# Shaping a minibinder against a Leptolyngbya ankyrin repeat-containing protein

The starting design was a 76-residue minibinder that laid its second strand alongside a strand of its target, an ankyrin repeat-containing protein from Leptolyngbya (possibly a single domain of it).

Target sequence: MSRFYNDVVVYDGQGNFQIYGYPTTVFPPTNFHTATWVAGWIYIIGNLGYLGDRTIGETPVYRLNCSTFAIEKVTTCGEALGWIHKHRAVLSHGQIHISGGKIWAIQQDKPTLVDHTEAYFLDLEQPCWHRVET

Starting binder sequence: MSKYIFIIVLEGKDKDGNEVSYLVIFLPQFDPSEDPAEVVEKKNDELVEELKKYFERYGDINLELLNFDFVYIREE

Structure prediction before any mutation:
Amino acid sequence: MSRFYNDVVVYDGQGNFQIYGYPTTVFPPTNFHTATWVAGWIYIIGNLGYLGDRTIGETPVYRLNCSTFAIEKVTTCGEALGWIHKHRAVLSHGQIHISGGKIWAIQQDKPTLVDHTEAYFLDLEQPCWHRVET
Amino acid sequence: MSKYIFIIVLEGKDKDGNEVSYLVIFLPQFDPSEDPAEVVEKKNDELVEELKKYFERYGDINLELLNFDFVYIREE
């Protein structure tokens, strides 16, 4: 059985650990996400999660305030790339670019993990997802 | 004095073989004369050992299987 955690560990480099625990309604158990710092926030994008908690067609986006360590869900517009995990995230020109990984999707009437072969970016000003056309 | 935030997403397996993932925020203080990349490289083994001790105390984590990446950001 898999165990997924939603705690955030803060370490000062001198043997002191601070643990921030969150209600699951604020920040669910999350694994294989990325973490990208932008302007005082850490954007937490993606999740595999427990089987019953996966939502086809949604992309989980949360952000952590680096001053308070509070976490909030980020509501995005545009076409979401899907329930993605094990992807890459790179900050470039104020946008978070997503590539690779796997998405939880319906294939032959069954949910399964499929390879993600497209590129997306999250424009943080709105925020909105954009698919990169090739 | 520049302030750096190191963002670490730990991936590994617990003692039962379950995959686990954690977000760790590392907030070291730097001497202004130090190169942040050198400090992180020197502290890598120390950081791994401190995280291993921590997770062994609080969980079923097999720290011999932990992998992690560092991403650091200079705060202005």

Binder L23, I25 and L27 formed backbone hydrogen bonds with target V9 and Y11. On one side of this pairing, the binder's sheet met target H33, W37, I42 and I44. On the other, its helix covered target V9, Y11, F17 and I19.

All structures and outcomes described here were computed, and none was confirmed by experiment. Each variant was made from the best design so far, called the parent, and compared with it. Replacements always refer to the binder.

## The paired strand and its neighbours

The first variant, I25W, was predicted to weaken binding. In the parent, this second-strand isoleucine nestled among target V8, V10, I42, L64 and F69. The variant could not be placed reliably, so its contacts are unknown, but tryptophan was plausibly too large for that hydrophobic hollow.

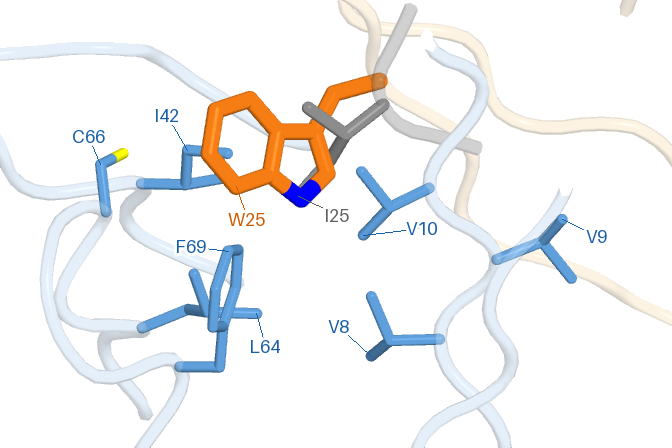
The I25W replacement near target V8, V10, I42, L64 and F69, with the old side chain in gray, the new one in orange and target residues in blue. Only one of the repeated predictions is pictured each time, with dashes for its possible hydrogen bonds; some don't hold up in repeat predictions, and the text doesn't count them.

With V20N, V24I and F26Y, the modelled interaction got stronger, and this variant became the parent. All three lay on the second strand. Valine 20 had only grazed target R3 and Y5, whereas asparagine hydrogen-bonded to the target's R3 backbone and N31 and rested against its F4. Binder I24 kept contact with target V9, while binder Y26 kept target Y11 and G13 but lost D12. Binder D14 and D16 also gained hydrogen bonds to the target's N-terminus. The asparagine's polar contacts offer a likely explanation, although its effect was not isolated.

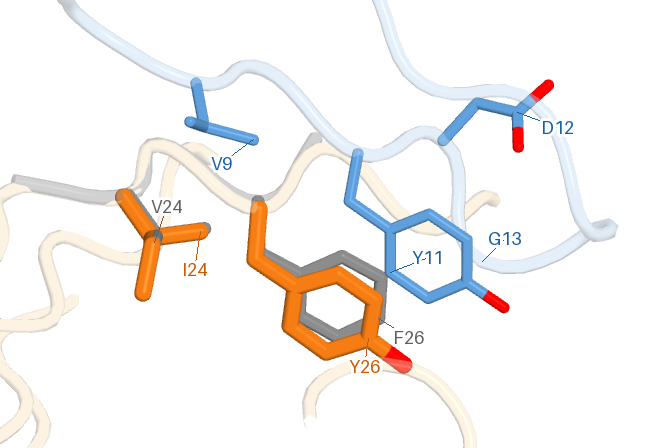
F26Y and V24I beside target V9, Y11, D12 and G13.

Combining I7F, E19Y and L23E was predicted to be very damaging, and no dependable complex emerged. In the parent, binder I7 touched target W37 and I42, binder E19 formed a salt bridge with target K86, and binder L23 lay against target V8, H33 and I44. Crowding, loss of the salt bridge or burial of a charge could each have contributed.

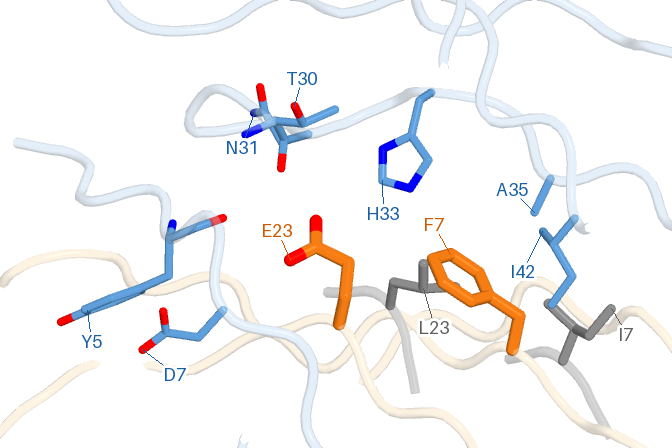
L23E and I7F with target residues including H33, A35 and I42.

Y26M, P28Y and I73Y together were predicted to be tolerated, and the parent was retained. Methionine 26 met target Y11 and G13 as tyrosine had, and tyrosine 73, on the third strand, still met target W37. Loop position 28 went from brushing target D12 to having no steady partner. These positions appeared to allow some latitude.

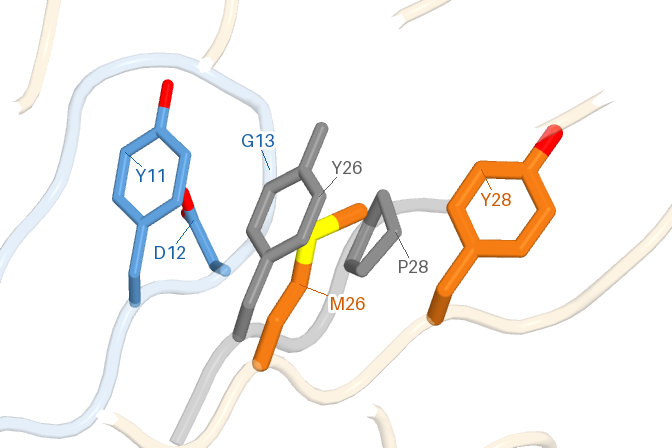
Y26M and P28Y near target Y11, D12 and G13.

The variant carrying V9R, S21V and I25F came out far behind in the prediction. Binder V9 had touched target H33, and binder S21 had hydrogen-bonded to the backbone of target F32. The new arrangement was too uncertain to interpret. An aromatic ring at position 25 may again have fitted poorly, but the added charge and lost hydroxyl were also possible causes.

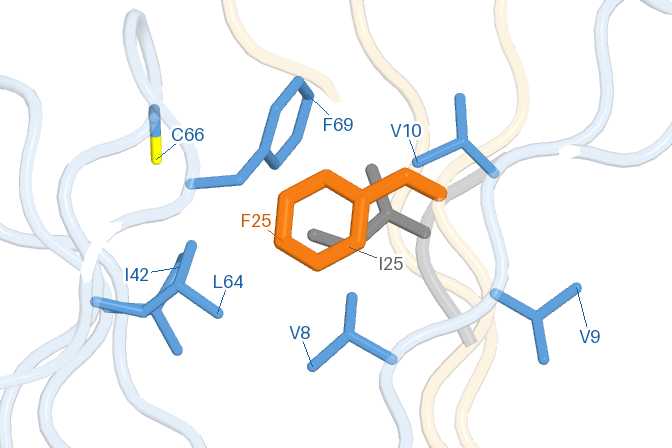
I25F among target V8, V10, I42, L64 and F69.

## The helix and adjoining positions

Y54F was predicted to strengthen binding and was carried forward. Both residues at this helix position contacted target V9, F17 and I19, so the contacts alone did not explain the gain. Phenylalanine presumably suited this nonpolar patch because it kept the ring without a hydroxyl that is costly to bury.

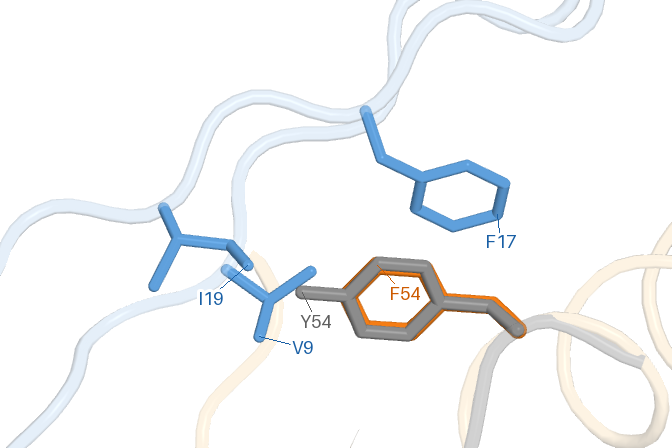
Y54F against target V9, F17 and I19.

P28K, Y58L and I73F made the modelled interaction much weaker. On the helix, binder Y58 had touched target Y5 and I19 and hydrogen-bonded to target D7, whereas leucine retained only I19. Lysine 28 found no lasting contact, and phenylalanine 73 stayed on target W37. The losses at position 58 were the most visible suspect, suggesting that a hydroxyl was useful where it had a partner.

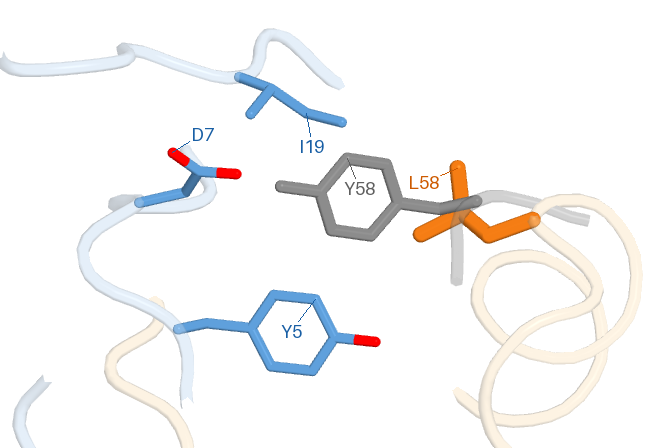
Y58L near target Y5, D7 and I19.

The I61E variant was predicted to bind more weakly. Isoleucine in this binder loop had leaned on target Y5, and glutamate made no persistent contact. A charged side chain was probably a poor substitute for a nonpolar one against the aromatic ring.

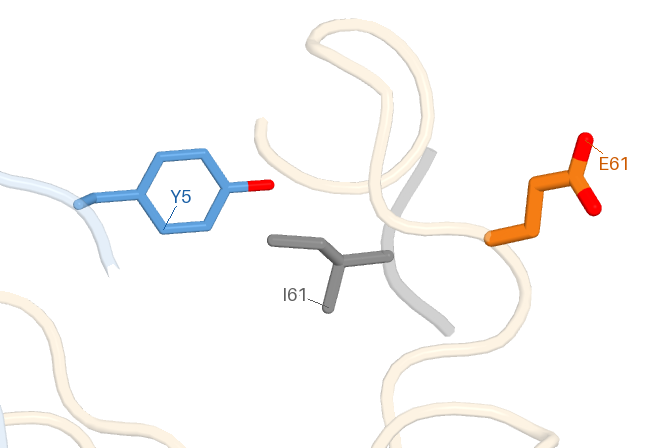
I61E beside target Y5.

Together, I24A, Y26F and L27F were predicted to weaken binding greatly. Position 24 still only skimmed target V9, and position 26 kept target Y11 and G13. Phenylalanine 27, in the loop after the second strand, preserved the leucine's contact with target V10 and backbone bond to target Y11, and also reached target F69. The contacts did not account for the decline.

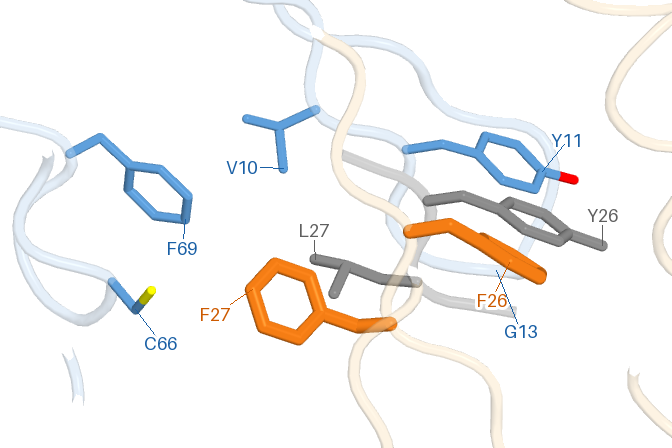
L27F and Y26F with target V10, Y11, G13 and F69.

A variant with Y26R, L47M and I73S also fell far behind in the prediction. Arginine 26 kept target Y11 but lost G13, methionine 47 on the helix gave up the leucine's contact with target Y11, and serine 73 remained against target W37. Binder E50 gained a hydrogen bond to target Y11, which may not have offset the reduced nonpolar cover around that ring.

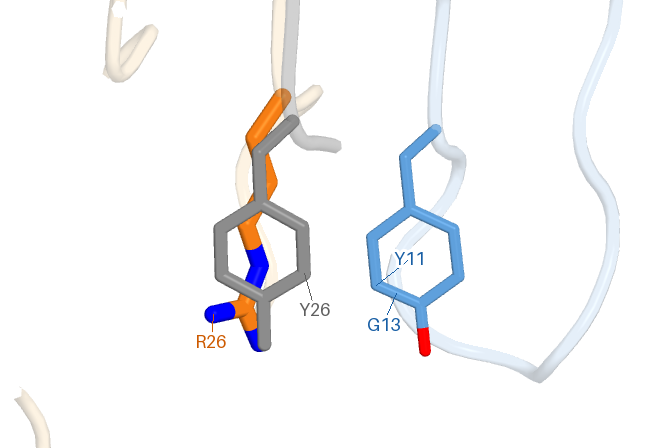
Y26R next to target Y11 and G13.

The modelled interaction became far weaker with I24M, E50Q and F55L. Methionine 24 engaged target V9 more fully and reached target F17. On the helix, however, glutamine 50 only brushed target Y11, where glutamate had rested, and leucine 55 lost the phenylalanine's faint contact with target V9. The helix may have sat less well, though no single replacement could be blamed.

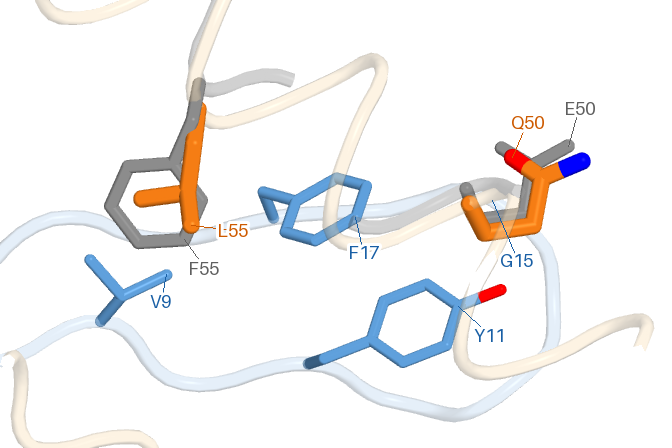
E50Q and F55L near target V9, Y11 and F17.

D16E, G59R and I73V were jointly predicted to be advantageous, giving a new parent. Glycine 59 on the helix had made no steady contact, while arginine lay against target Y5 and formed a salt bridge with target D7. Glutamate 16 only grazed target M1, and valine 73 kept target W37. Some sheet contacts with target V8, F32 and H33 disappeared. Arginine, able to cover a ring and pair with an acid, was the probable contributor, but was not tested alone.

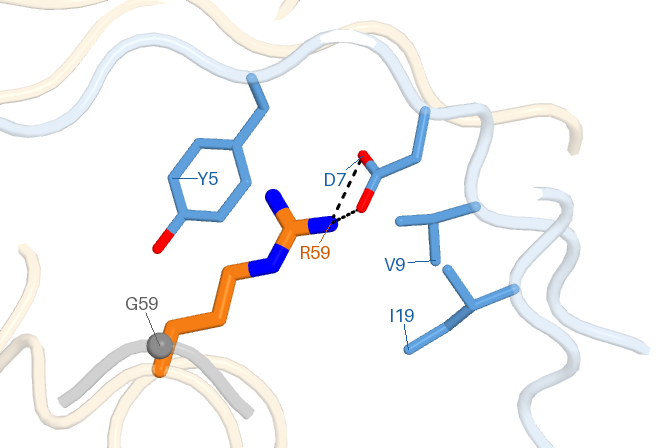
G59R with target Y5, D7, V9 and I19.

## The sheet and its loops

N20D, L23K and I24A were predicted to be severely damaging. Aspartate 20, whose side chain cannot ordinarily donate hydrogen bonds, lost the asparagine's bonds to target R3 and N31. Lysine 23 stayed against target H33 and bonded to its backbone, but left target I44. Alanine 24 still touched target V9. Either new charge might have been responsible.

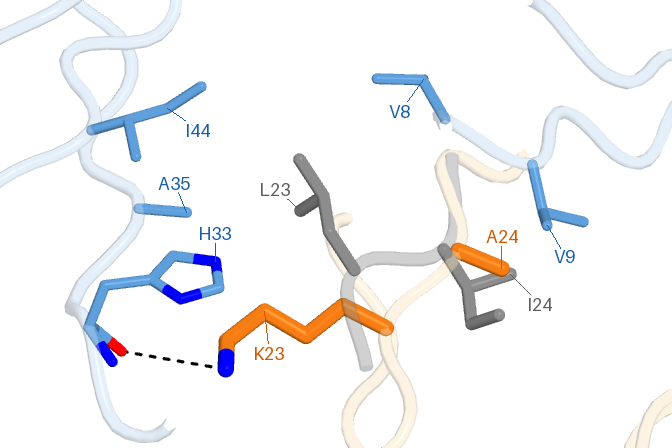
L23K and I24A near target V8, V9, H33 and I44.

On its own, I25N was predicted to weaken binding sharply. Asparagine preserved the backbone bonds to target V9 and Y11 and the contact with target V10, although binder L23 lost target I44. With so little visible change, the likely cause was a polar amide in hydrophobic surroundings. Taken with the aromatic variants, this suggested that both size and polarity mattered here.

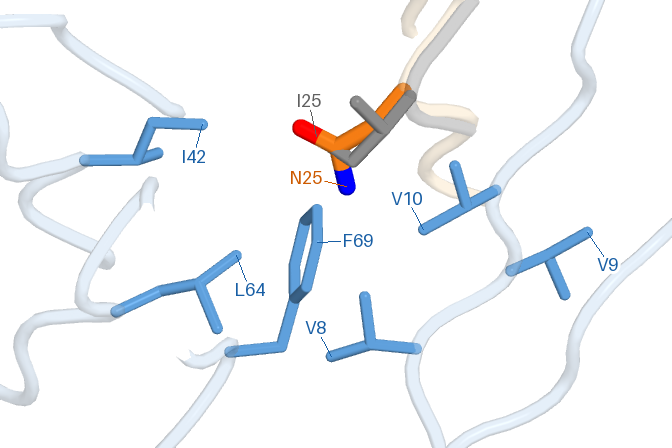
I25N amid target V8, V10, I42, L64 and F69.

With I5V, D14R and P28S, the design came out far behind in the prediction and had no trustworthy placement. In the parent, binder I5 and P28 only grazed target C66 and D12, respectively, while binder D14, on the first strand, hydrogen-bonded to target S2. Reversing its charge near target R3 might have been unfavourable, but this remained conjecture.

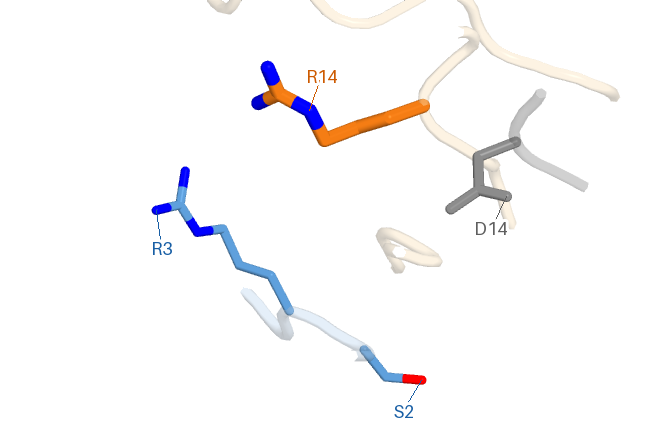
D14R beside target S2 and R3.

The E11D, Q29V and V73L variant was predicted to bind more weakly. Aspartate 11 sat closer against target F32 than glutamate had, and leucine 73 kept target W37. In the binder loop, valine 29 lost the glutamine's hydrogen bond to target Q14. Binder N20 also lost its bond to target N31, and binder L23 left target H33. These scattered losses may have outweighed the contacts gained near target N31 and F32.

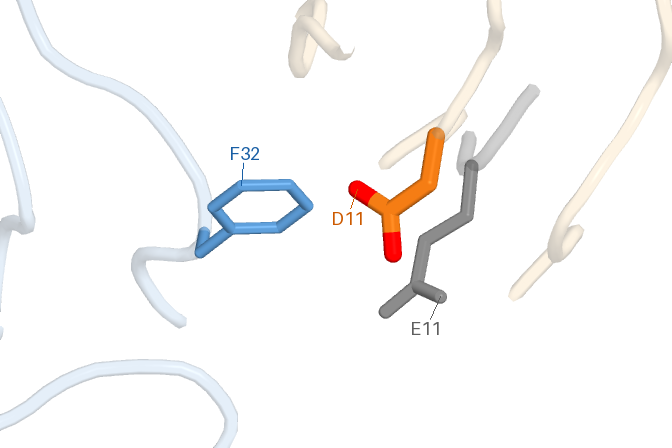
E11D next to target F32.

L23S alone made the modelled interaction far weaker. Leucine had lain against target H33 and I44, whereas serine offered just a hydrogen bond to that histidine. Binder I7 also shifted from target W37 to A35. As the glutamate and lysine variants had hinted, polar groups seemed unable to substitute for nonpolar bulk here.

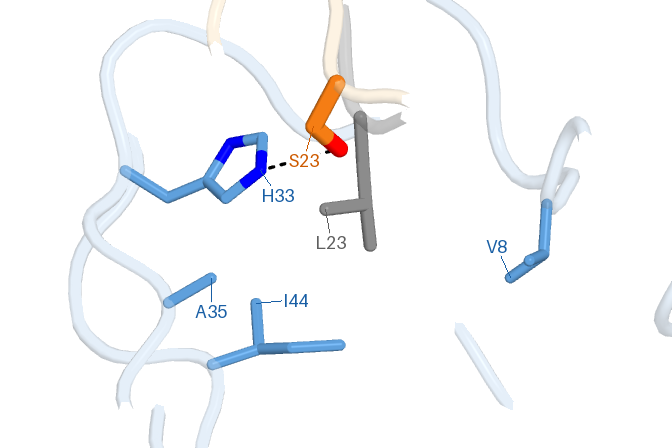
L23S with target V8, H33, A35 and I44.

## The helix face over target Y11 and F17

Introducing L47I, F54V and R59Q was predicted to be highly damaging. Isoleucine 47 lost target Y11, valine 54 kept target F17 but lost V9 and I19, and glutamine 59 retained neither target Y5 nor the salt bridge to D7. Shorter reach along the helix probably explained the result, despite added contacts from binder L23 and I25.

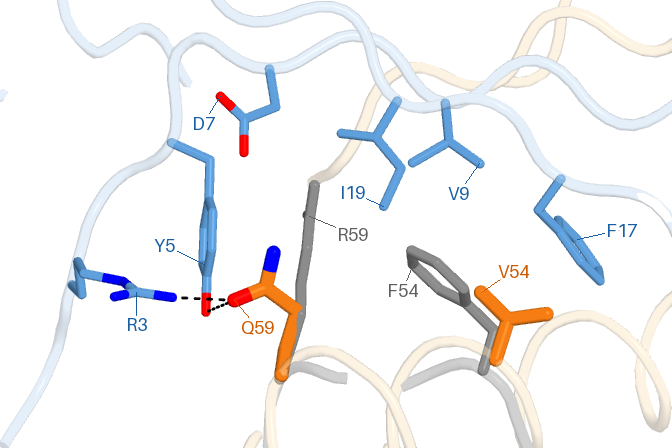
R59Q and F54V near target Y5, D7, V9, F17 and I19.

L51F came out ahead in the prediction and was kept. Leucine had touched target F17, while phenylalanine contacted both target Y11 and F17. The larger ring plausibly filled the space between these aromatics, outweighing the contacts that binder L23 and I24 lost with target I44 and V9.

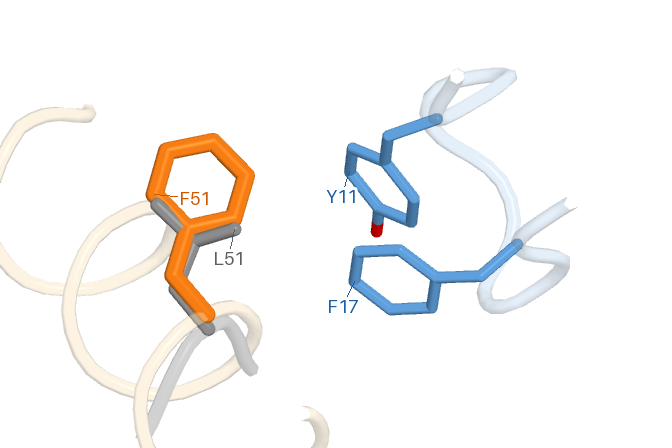
L51F beside target Y11 and F17.

## What the target wants from a binder

The L51F variant was the best design overall, with a confidently modelled interface, and was predicted to bind far more tightly than the start. It carried D16E, V20N, V24I, F26Y, L51F, Y54F, G59R and I73V.

Final binder sequence: MSKYIFIIVLEGKDKEGNENSYLIIYLPQFDPSEDPAEVVEKKNDELVEEFKKFFERYRDINLELLNFDFVYVREE

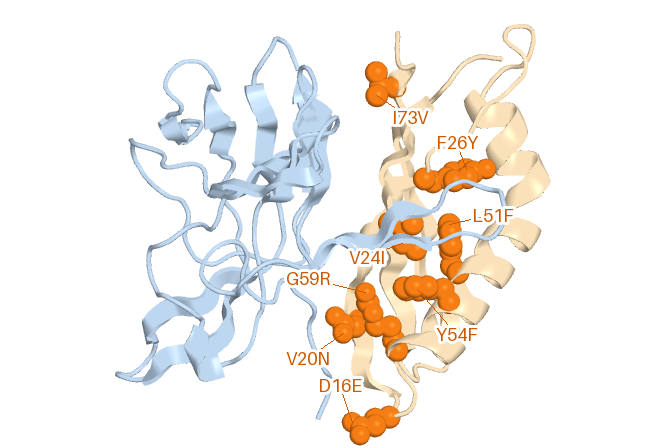
The final complex, with the target in pale blue, the binder in pale orange and side chains that differ from the start as orange spheres.

The predictions favoured a strand paired with target V9 and Y11 and carrying medium-sized aliphatic side chains, leucine at binder position 23 and isoleucine at 25. On the helix, they favoured phenylalanine at positions 51 and 54, over target V9, Y11, F17 and I19. Isoleucine at binder position 61 was preferred to glutamate beside target Y5.

Evidence from combined replacements, and therefore less certain, supported binder N20 bonding to target R3 and N31, binder Y58 and R59 near target Y5 and D7, and binder L47 against target Y11. Binder position 73 reached target W37 with every side chain tried.

The predictions argued against polar residues at binder positions 23 and 25, bulky aromatics at 25 and, more tentatively, shorter side chains on the helix face. Polar groups appeared most useful at the margins of the interface, where they found partners without displacing nonpolar contacts.